Nanobody mutations against a DUF6129 domain-containing protein

The nanobody covers a short helix and the nearby strands and loops of a DUF6129 domain-containing protein from Hyphomicrobiales, a surface that mixes acidic and hydrophobic side chains.

Target sequence: MTVNSNDLAEIGKELTAAGVDGALFATLRGRFPHLSWTRCDASDVVEEPFQTIGGFDLHLIDTRDHCVHIVSDPEHATGIILATRSATA

Starting nanobody: EVQLVESGGGLVQPGRSLTLSCAASGFDVDYRSMGWYRQAPGKQRELVAAIAFDNDYQADSVKGRFTISRDNAKNSIYLQMNSLRPEDTALYYCARILFRRNGGGTFVWGQGTQVTVSS

Co-folded model of the target and the binder:
């Protein structure tokens, strides 16, 4: 299953409304179970984010070959990295 | 420069335990995605355990036996290996895990520490 524009809009609303906590990630996984979800620090991703929302970098990923590939096109994305901008530099 | 230095490997009997250490320099391990990989002769390097943020992962072949951990004060990660088996024999590498367009890869590899499990 791939990411669609309604999914992205709903995810954006959740990220804008919520603080940085673990309950947000569990909520997103539960509401969008058709997507694979990965959580990391923003410094772990060397590509520019697809979108930055509410202190999070959102990256689109393709995991069909069982490896994580950053992609740019939602039609090729099977999942999302939700990357937190931490205080450590 | 960025460096990862593994230590703690050795020769052990089946069923025993070892703790591997990985000291990082040139970057802070705090909140970063880090992993332990292993490579047996003639085989591909495989991810054994990873820690990202406050979550960890274990490969199925070591689940329940190996635990990854992080000590931010020492800028180090560890691999606790329990109930070791001969098939765990390999060169073990510490790595920083980075996500990129051409497939999830590692940023830095150490030189590795040898673990040999035999009677």
């Amino acid at each position: 299953m791939t990411v669609n524009s309604n999914d992205l809009a709903e995810i954006g609303k959740e990220l804008t409304a919520a603080g940085v906590d673990g309950a947000l990630f569990a909520t997103l996984r539960g509401r969008f179970p058709h997507l694979s979800w990965t959580r990391c620090d923003a410094s772990d991703v060397v590509e520019e984010p697809f979108q930055t929302i509410g202190g999070f970098d959102l990256h689109l990923i393709d995991t069909r070959d069982h490896c994580v590939h950053i992609v740019s096109d939602p039609e090729h994305a099977t999942g999302i990295i939700l990357a937190t901008r931490s205080a450590t530099a | 420069e960025v460096q990862l230095v593994e230590s703690g490997g050795g020769l052990v009997q089946p069923g025993r335990s070892l703790t591997l250490s990985c000291a990082a320099s040139g970057f802070d391990v705090d909140y970063r995605s880090m992993g332990w990989y292993r490579q047996a002769p003639g085989k591909q390097r495989e991810l054994v355990a990873a820690i990202a943020f406050d979550n960890d992962y274990q490969a199925d072949s070591v689940k329940g036996r190996f635990t990854i951990s992080r000590d931010n004060a020492k800028n180090s990660i560890y691999l606790q290996m329990n109930s070791l088996r001969p098939e765990d024999t390999a060169l073990y590498y510490c790595a920083r895990i980075l996500f990129r367009r051409n497939g999830g890869g590692t940023f830095v590899w150490g030189q590795g520490t040898q673990v040999t499990v035999s009677s």

With each chain numbered sequentially, the nanobody's CDR1 meets target D41, S43 and D44, CDR2 lies against target R39, and CDR3 reaches the target loops carrying V46 and I70. Each mutant is built on, and compared with, the incumbent, the best design so far. All structures and outcomes here come from computation and would need checking by experiment.

1. Q: What does S33→I do in CDR1? A: It is predicted to diminish binding sharply. Binder S33 touches and hydrogen-bonds to target D44, whereas the mutant has no reliable pose. A branched, nonpolar side chain probably sits poorly beside that carboxylate.

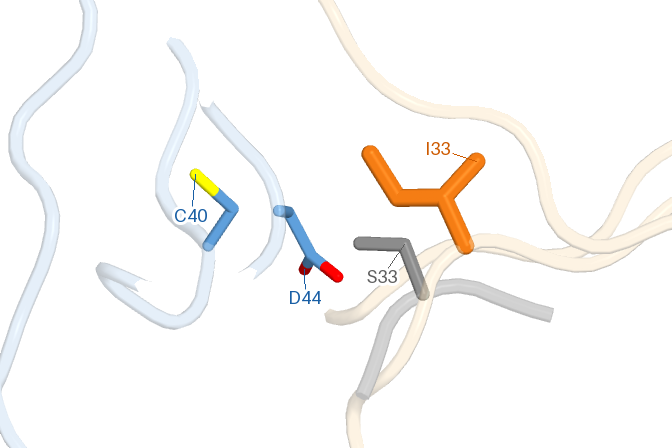
S33→I beside target C40 and D44, with the old side chain gray, the new one orange and target residues blue. The close-ups each come from a single predicted structure, whose polar contacts are dashed; the text goes by what most predictions agree on, which may be fewer bonds.

2. Q: How does D54→N + F99→L fare? A: It is far inferior by the score. In the incumbent, D54 in CDR2 forms a salt bridge with target R39, and F99 in CDR3 nestles among target C40, V45, V68, I70 and I81. The mutant cannot be placed confidently, and either the lost charge or the lost ring could be responsible.

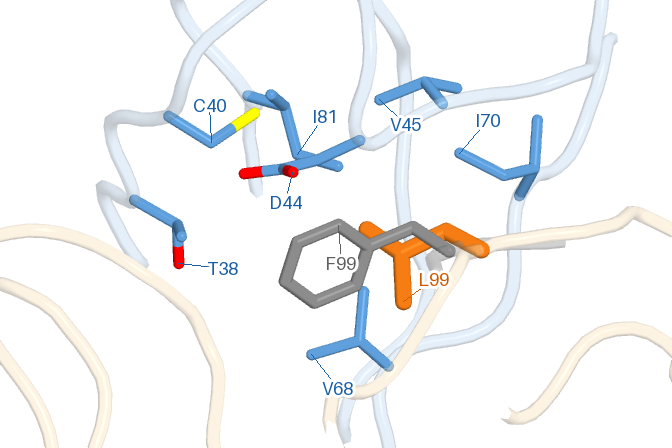
F99→L among target C40, V45, V68, I70 and I81.

3. Q: What about Y31→G + S33→I? A: Predicted binding is greatly diminished. Glycine removes the CDR1 ring that rests on target D41 and S86, and no dependable pose emerges. Since S33→I is damaging alone, the tyrosine's importance stays unknown.

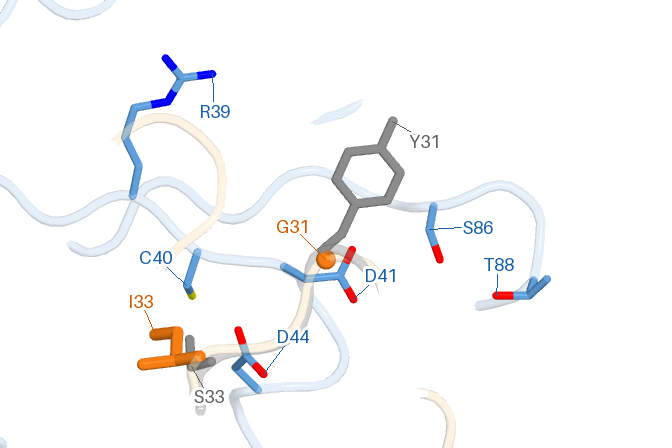
Y31→G + S33→I near target D41, D44 and S86.

4. Q: What follows from L98→H + R101→L in CDR3? A: The pair is far inferior by the score. Binder L98 lies against target D44 and V46, while R101 makes a salt bridge to target E47 and a hydrogen bond to S72. A leucine side chain can form neither bond, but with two mutations and an uncertain pose, the cause is unresolved.

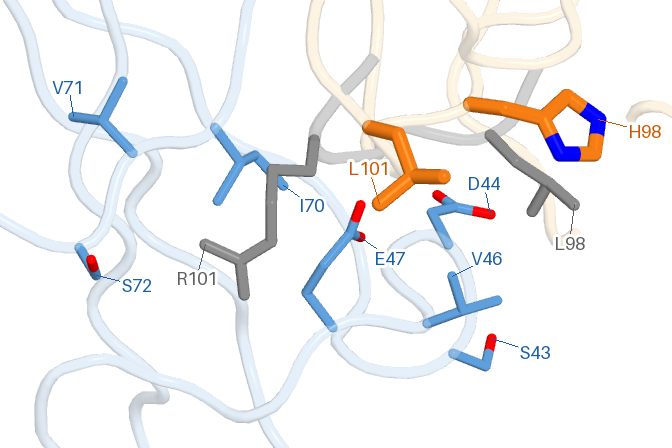
L98→H + R101→L near target D44, V46, E47 and S72.

5. Q: What is the effect of F53→G in CDR2? A: It is predicted to diminish binding. The ring covers target R39, C40 and T84, and without it the pose is uncertain. Lost packing against these strands is a likely reason.

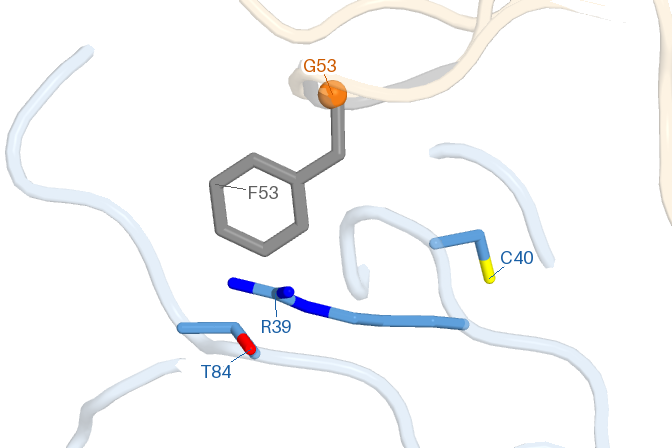
F53→G, overlaid on the incumbent's pose, with target R39, C40 and T84.

6. Q: How does S33→Y + R100→Y compare? A: By the score it is far inferior, and it lacks a convincing pose. Binder R100 in CDR3 bonds to target I70 backbone to backbone, which tyrosine could also do. Crowding of target D44 by binder Y33 is plausible, though neither mutation is isolated.

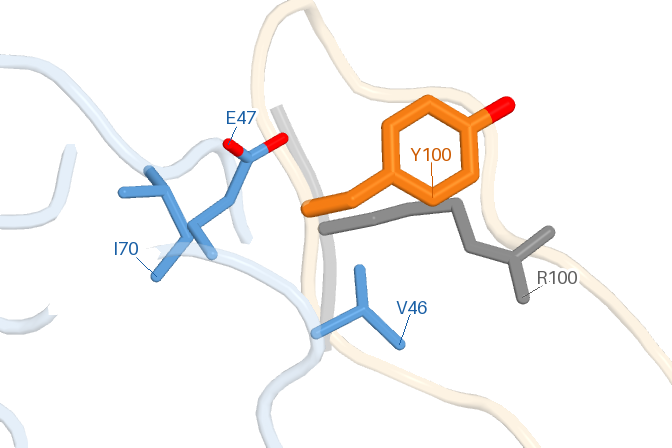
R100→Y near target V46, E47 and I70.

7. Q: What happens with R96→L + F99→L? A: It is predicted to diminish binding severely. Binder R96 in CDR3 forms a salt bridge with target D44 and hydrogen-bonds to the backbone of S43. The mutant gives up both that charge and the F99 ring, and cannot be positioned reliably.

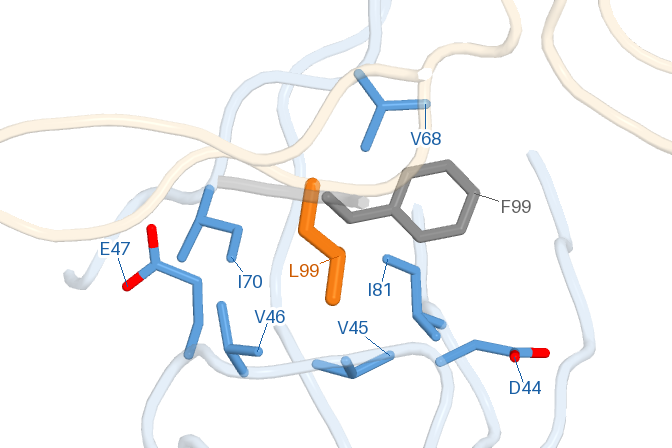
F99→L with target V45, V68, I70 and I81.

8. Q: And R96→S alone? A: This mutant is far inferior by the score, with no trustworthy pose. Serine is polar but short and neutral, suggesting that engaging target S43 and D44 takes arginine's reach, its charge or both.

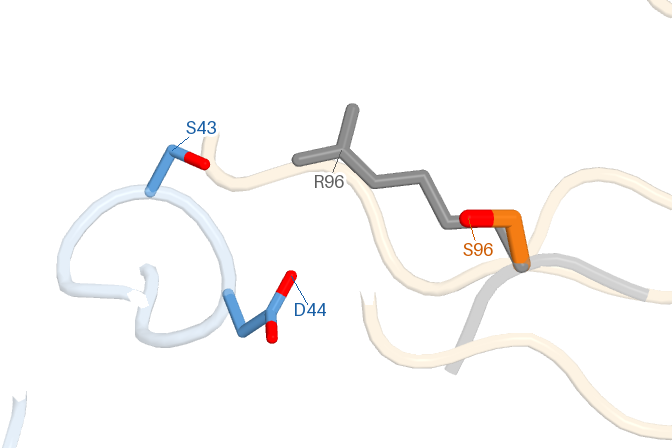
R96→S, overlaid on the incumbent's pose, with target S43 and D44.

9. Q: What does F53→Y do? A: Predicted binding is essentially unchanged, so the incumbent stays. Tyrosine covers target R39, C40 and T84 just as phenylalanine does. The ring seems to be the useful part, with the hydroxyl adding little.

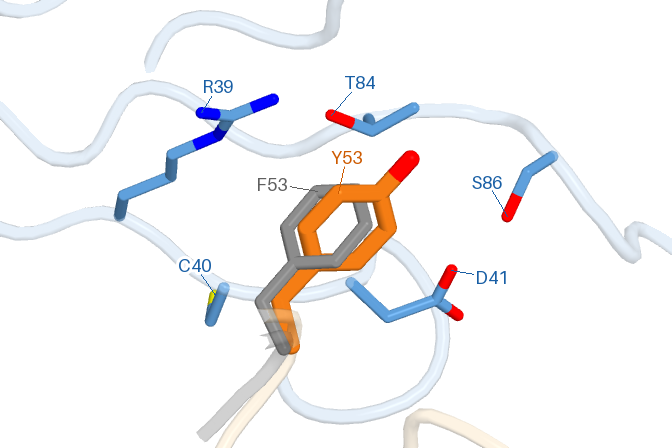
F53→Y against target R39, C40 and T84.

10. Q: How does R32→G fare in CDR1? A: It is expected to diminish binding greatly. Binder R32 hydrogen-bonds to target S43, while the mutant's placement is unclear. Glycine removes a positive side chain near an acidic surface and may also loosen the loop.

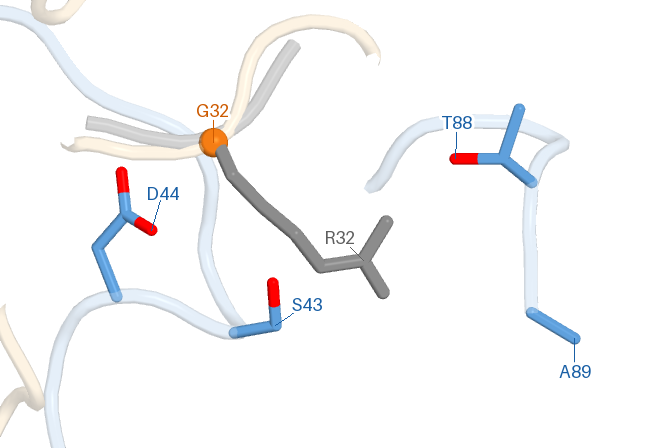
R32→G, overlaid on the incumbent's pose, with target S43 and D44.

11. Q: What comes of S33→N + L98→Y? A: The pair is predicted to boost binding greatly and becomes the incumbent. Binder N33 retains a backbone hydrogen bond with target D44, though serine's other bond is lost, and Y98 offers target D44 and V46 a broader side chain. Binder R32 gains packing and a salt bridge with target D41, while binder Y31 leaves D41 and G104 loses its backbone bond to target V68. The ring and new salt bridge may explain the gain, but neither mutation can be credited alone.

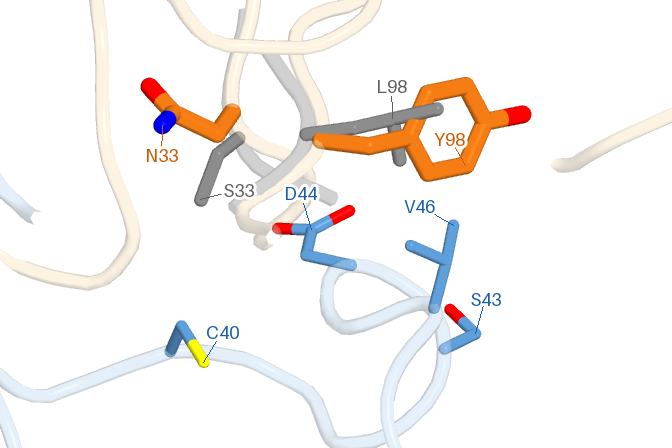
S33→N + L98→Y near target C40, S43, D44 and V46.

12. Q: How does F53→W + F99→V compare? A: It is far inferior by the score. Binder W53 keeps target R39 and C40 and adds D41. Binder V99 preserves the backbone bonds to target D44 and V46 but packs only against I70, losing C40, V45, V68 and I81. An underfilled hydrophobic patch is the likelier cause, although tryptophan is not tested separately.

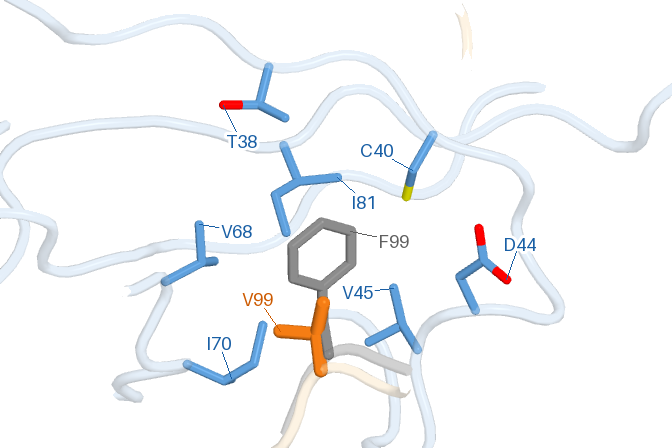
F99→V among target C40, V45, V68, I70 and I81.

13. Q: What does R100→S do? A: It is superior by the score and is carried forward with N33 and Y98. The backbone bond to target I70 persists. Binder F99 now also touches target T38, and R101 gains a backbone hydrogen bond with target H69 while losing its bond to S72. Serine may let the neighbouring residues settle more favorably.

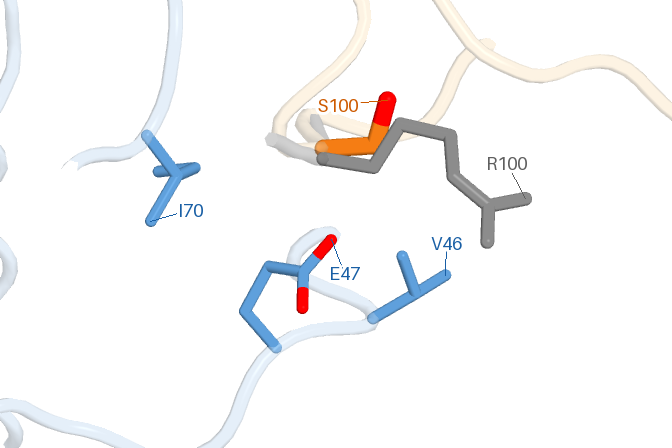
R100→S near target V46, E47 and I70.

14. Q: What about R96→E + F99→R? A: Predicted binding is sharply diminished, and no reliable pose remains. Glutamate puts a negative charge where arginine pairs with target D44, and binder R99 brings a charge to the hydrophobic patch around target V45 and I70. Either could be costly.

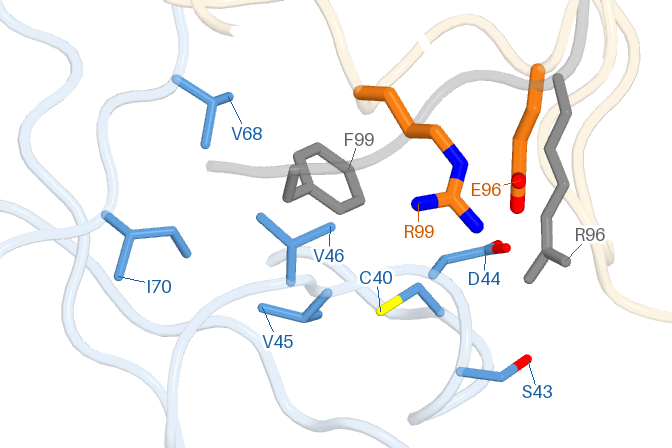
R96→E + F99→R, overlaid on the incumbent's pose, with target S43, D44, V45 and I70.

15. Q: What is the effect of R32→N? A: It is far inferior by the score. In this incumbent, R32 touches target D41 and D44, forms a salt bridge with D41 and hydrogen-bonds to S43. The mutant's pose is uncertain, but a shorter, neutral amide probably cannot replace that network.

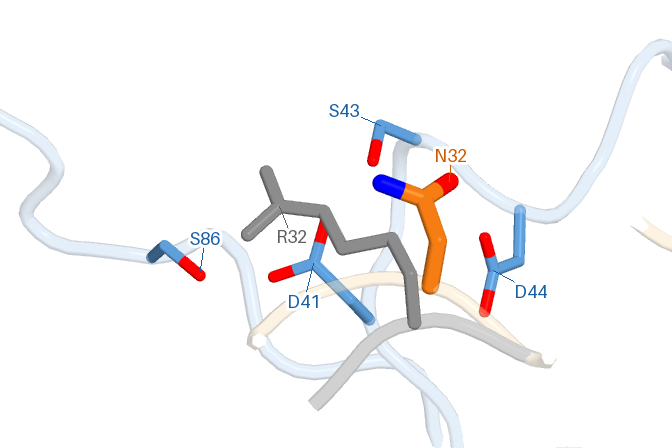
R32→N, overlaid on the incumbent's pose, with target D41, S43 and D44.

16. Q: How does D54→N + F99→L fare on the present incumbent? A: Again it is predicted to diminish binding greatly. The salt bridge to target R39 disappears, leaving binder N54 without a lasting contact. Binder L99 keeps its backbone bonds but no longer reaches target T38, I70 or I81, and binder R101 also slips off I70. Both mutations remove contacts, so both may contribute.

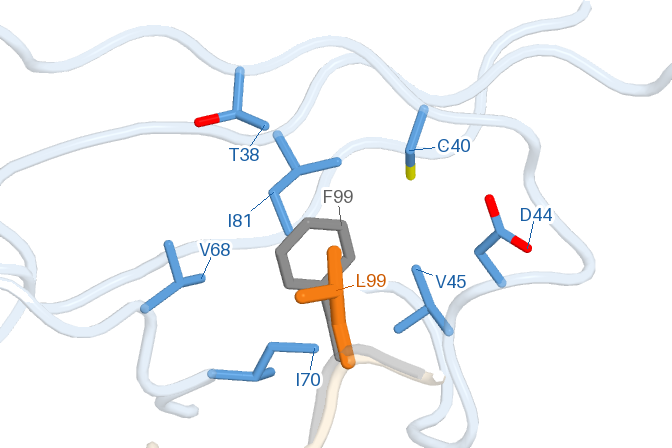
F99→L among target T38, C40, V45, V68, I70 and I81.

17. Q: What happens with I97→M + S100→D in CDR3? A: It is about level by the score, and the incumbent stays. Binder residue 97 only grazes target D44 either way, and D100 keeps the backbone bond to target I70. Neither side chain appears to do much at the interface.

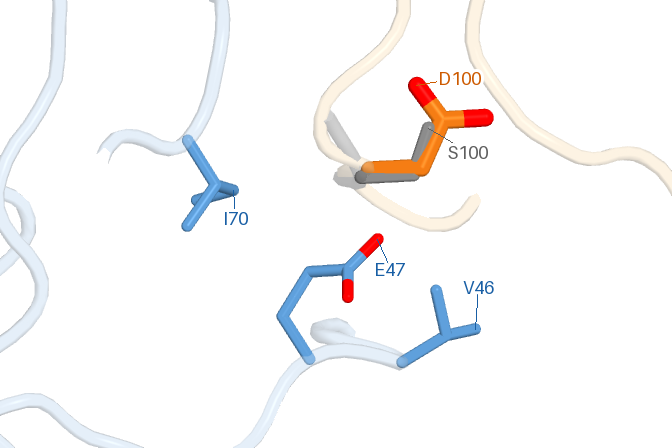
S100→D near target V46, E47 and I70.

The best design overall carries S33→N + L98→Y + R100→S. It is far superior to the start by the score, and its interface is modelled with confidence.

Final nanobody: EVQLVESGGGLVQPGRSLTLSCAASGFDVDYRNMGWYRQAPGKQRELVAAIAFDNDYQADSVKGRFTISRDNAKNSIYLQMNSLRPEDTALYYCARIYFSRNGGGTFVWGQGTQVTVSS

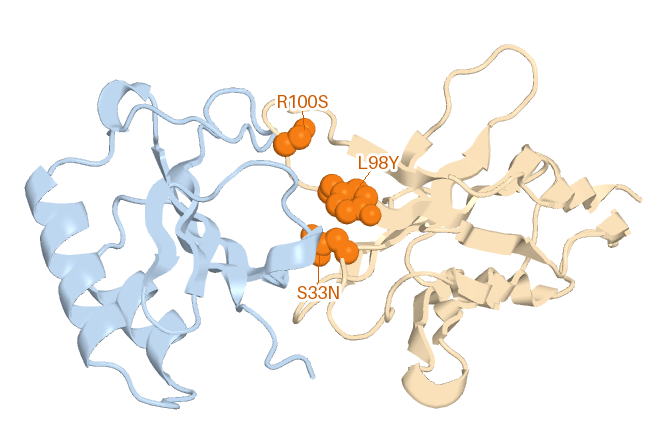
The final complex, with the target pale blue, the binder pale orange and the side chains that differ from the start as orange spheres.

For this target, the predictions favor a hydrophobic anchor surrounded by complementary charges. Binder F99 fills the patch formed by target C40, V45, V68, I70 and I81, while its backbone pairs with D44 and V46. Binder R32, R96 and R101 meet target D41, D44 and E47 respectively, and binder D54 meets target R39. Single mutations support the need for R32 and R96, whereas the case for D54, F99 and R101 rests on contacts and paired mutations.

Elsewhere on the binder, the predictions favor an aromatic ring at 53, the compact, polar N33 together with Y98, and serine over arginine at 100, where the backbone makes the contact and aspartate also seems tolerated. They argue against bulky or nonpolar residues at 33, glycine at 53, smaller or charged residues at 99, and neutralizing or reversing the charges that form the salt bridges.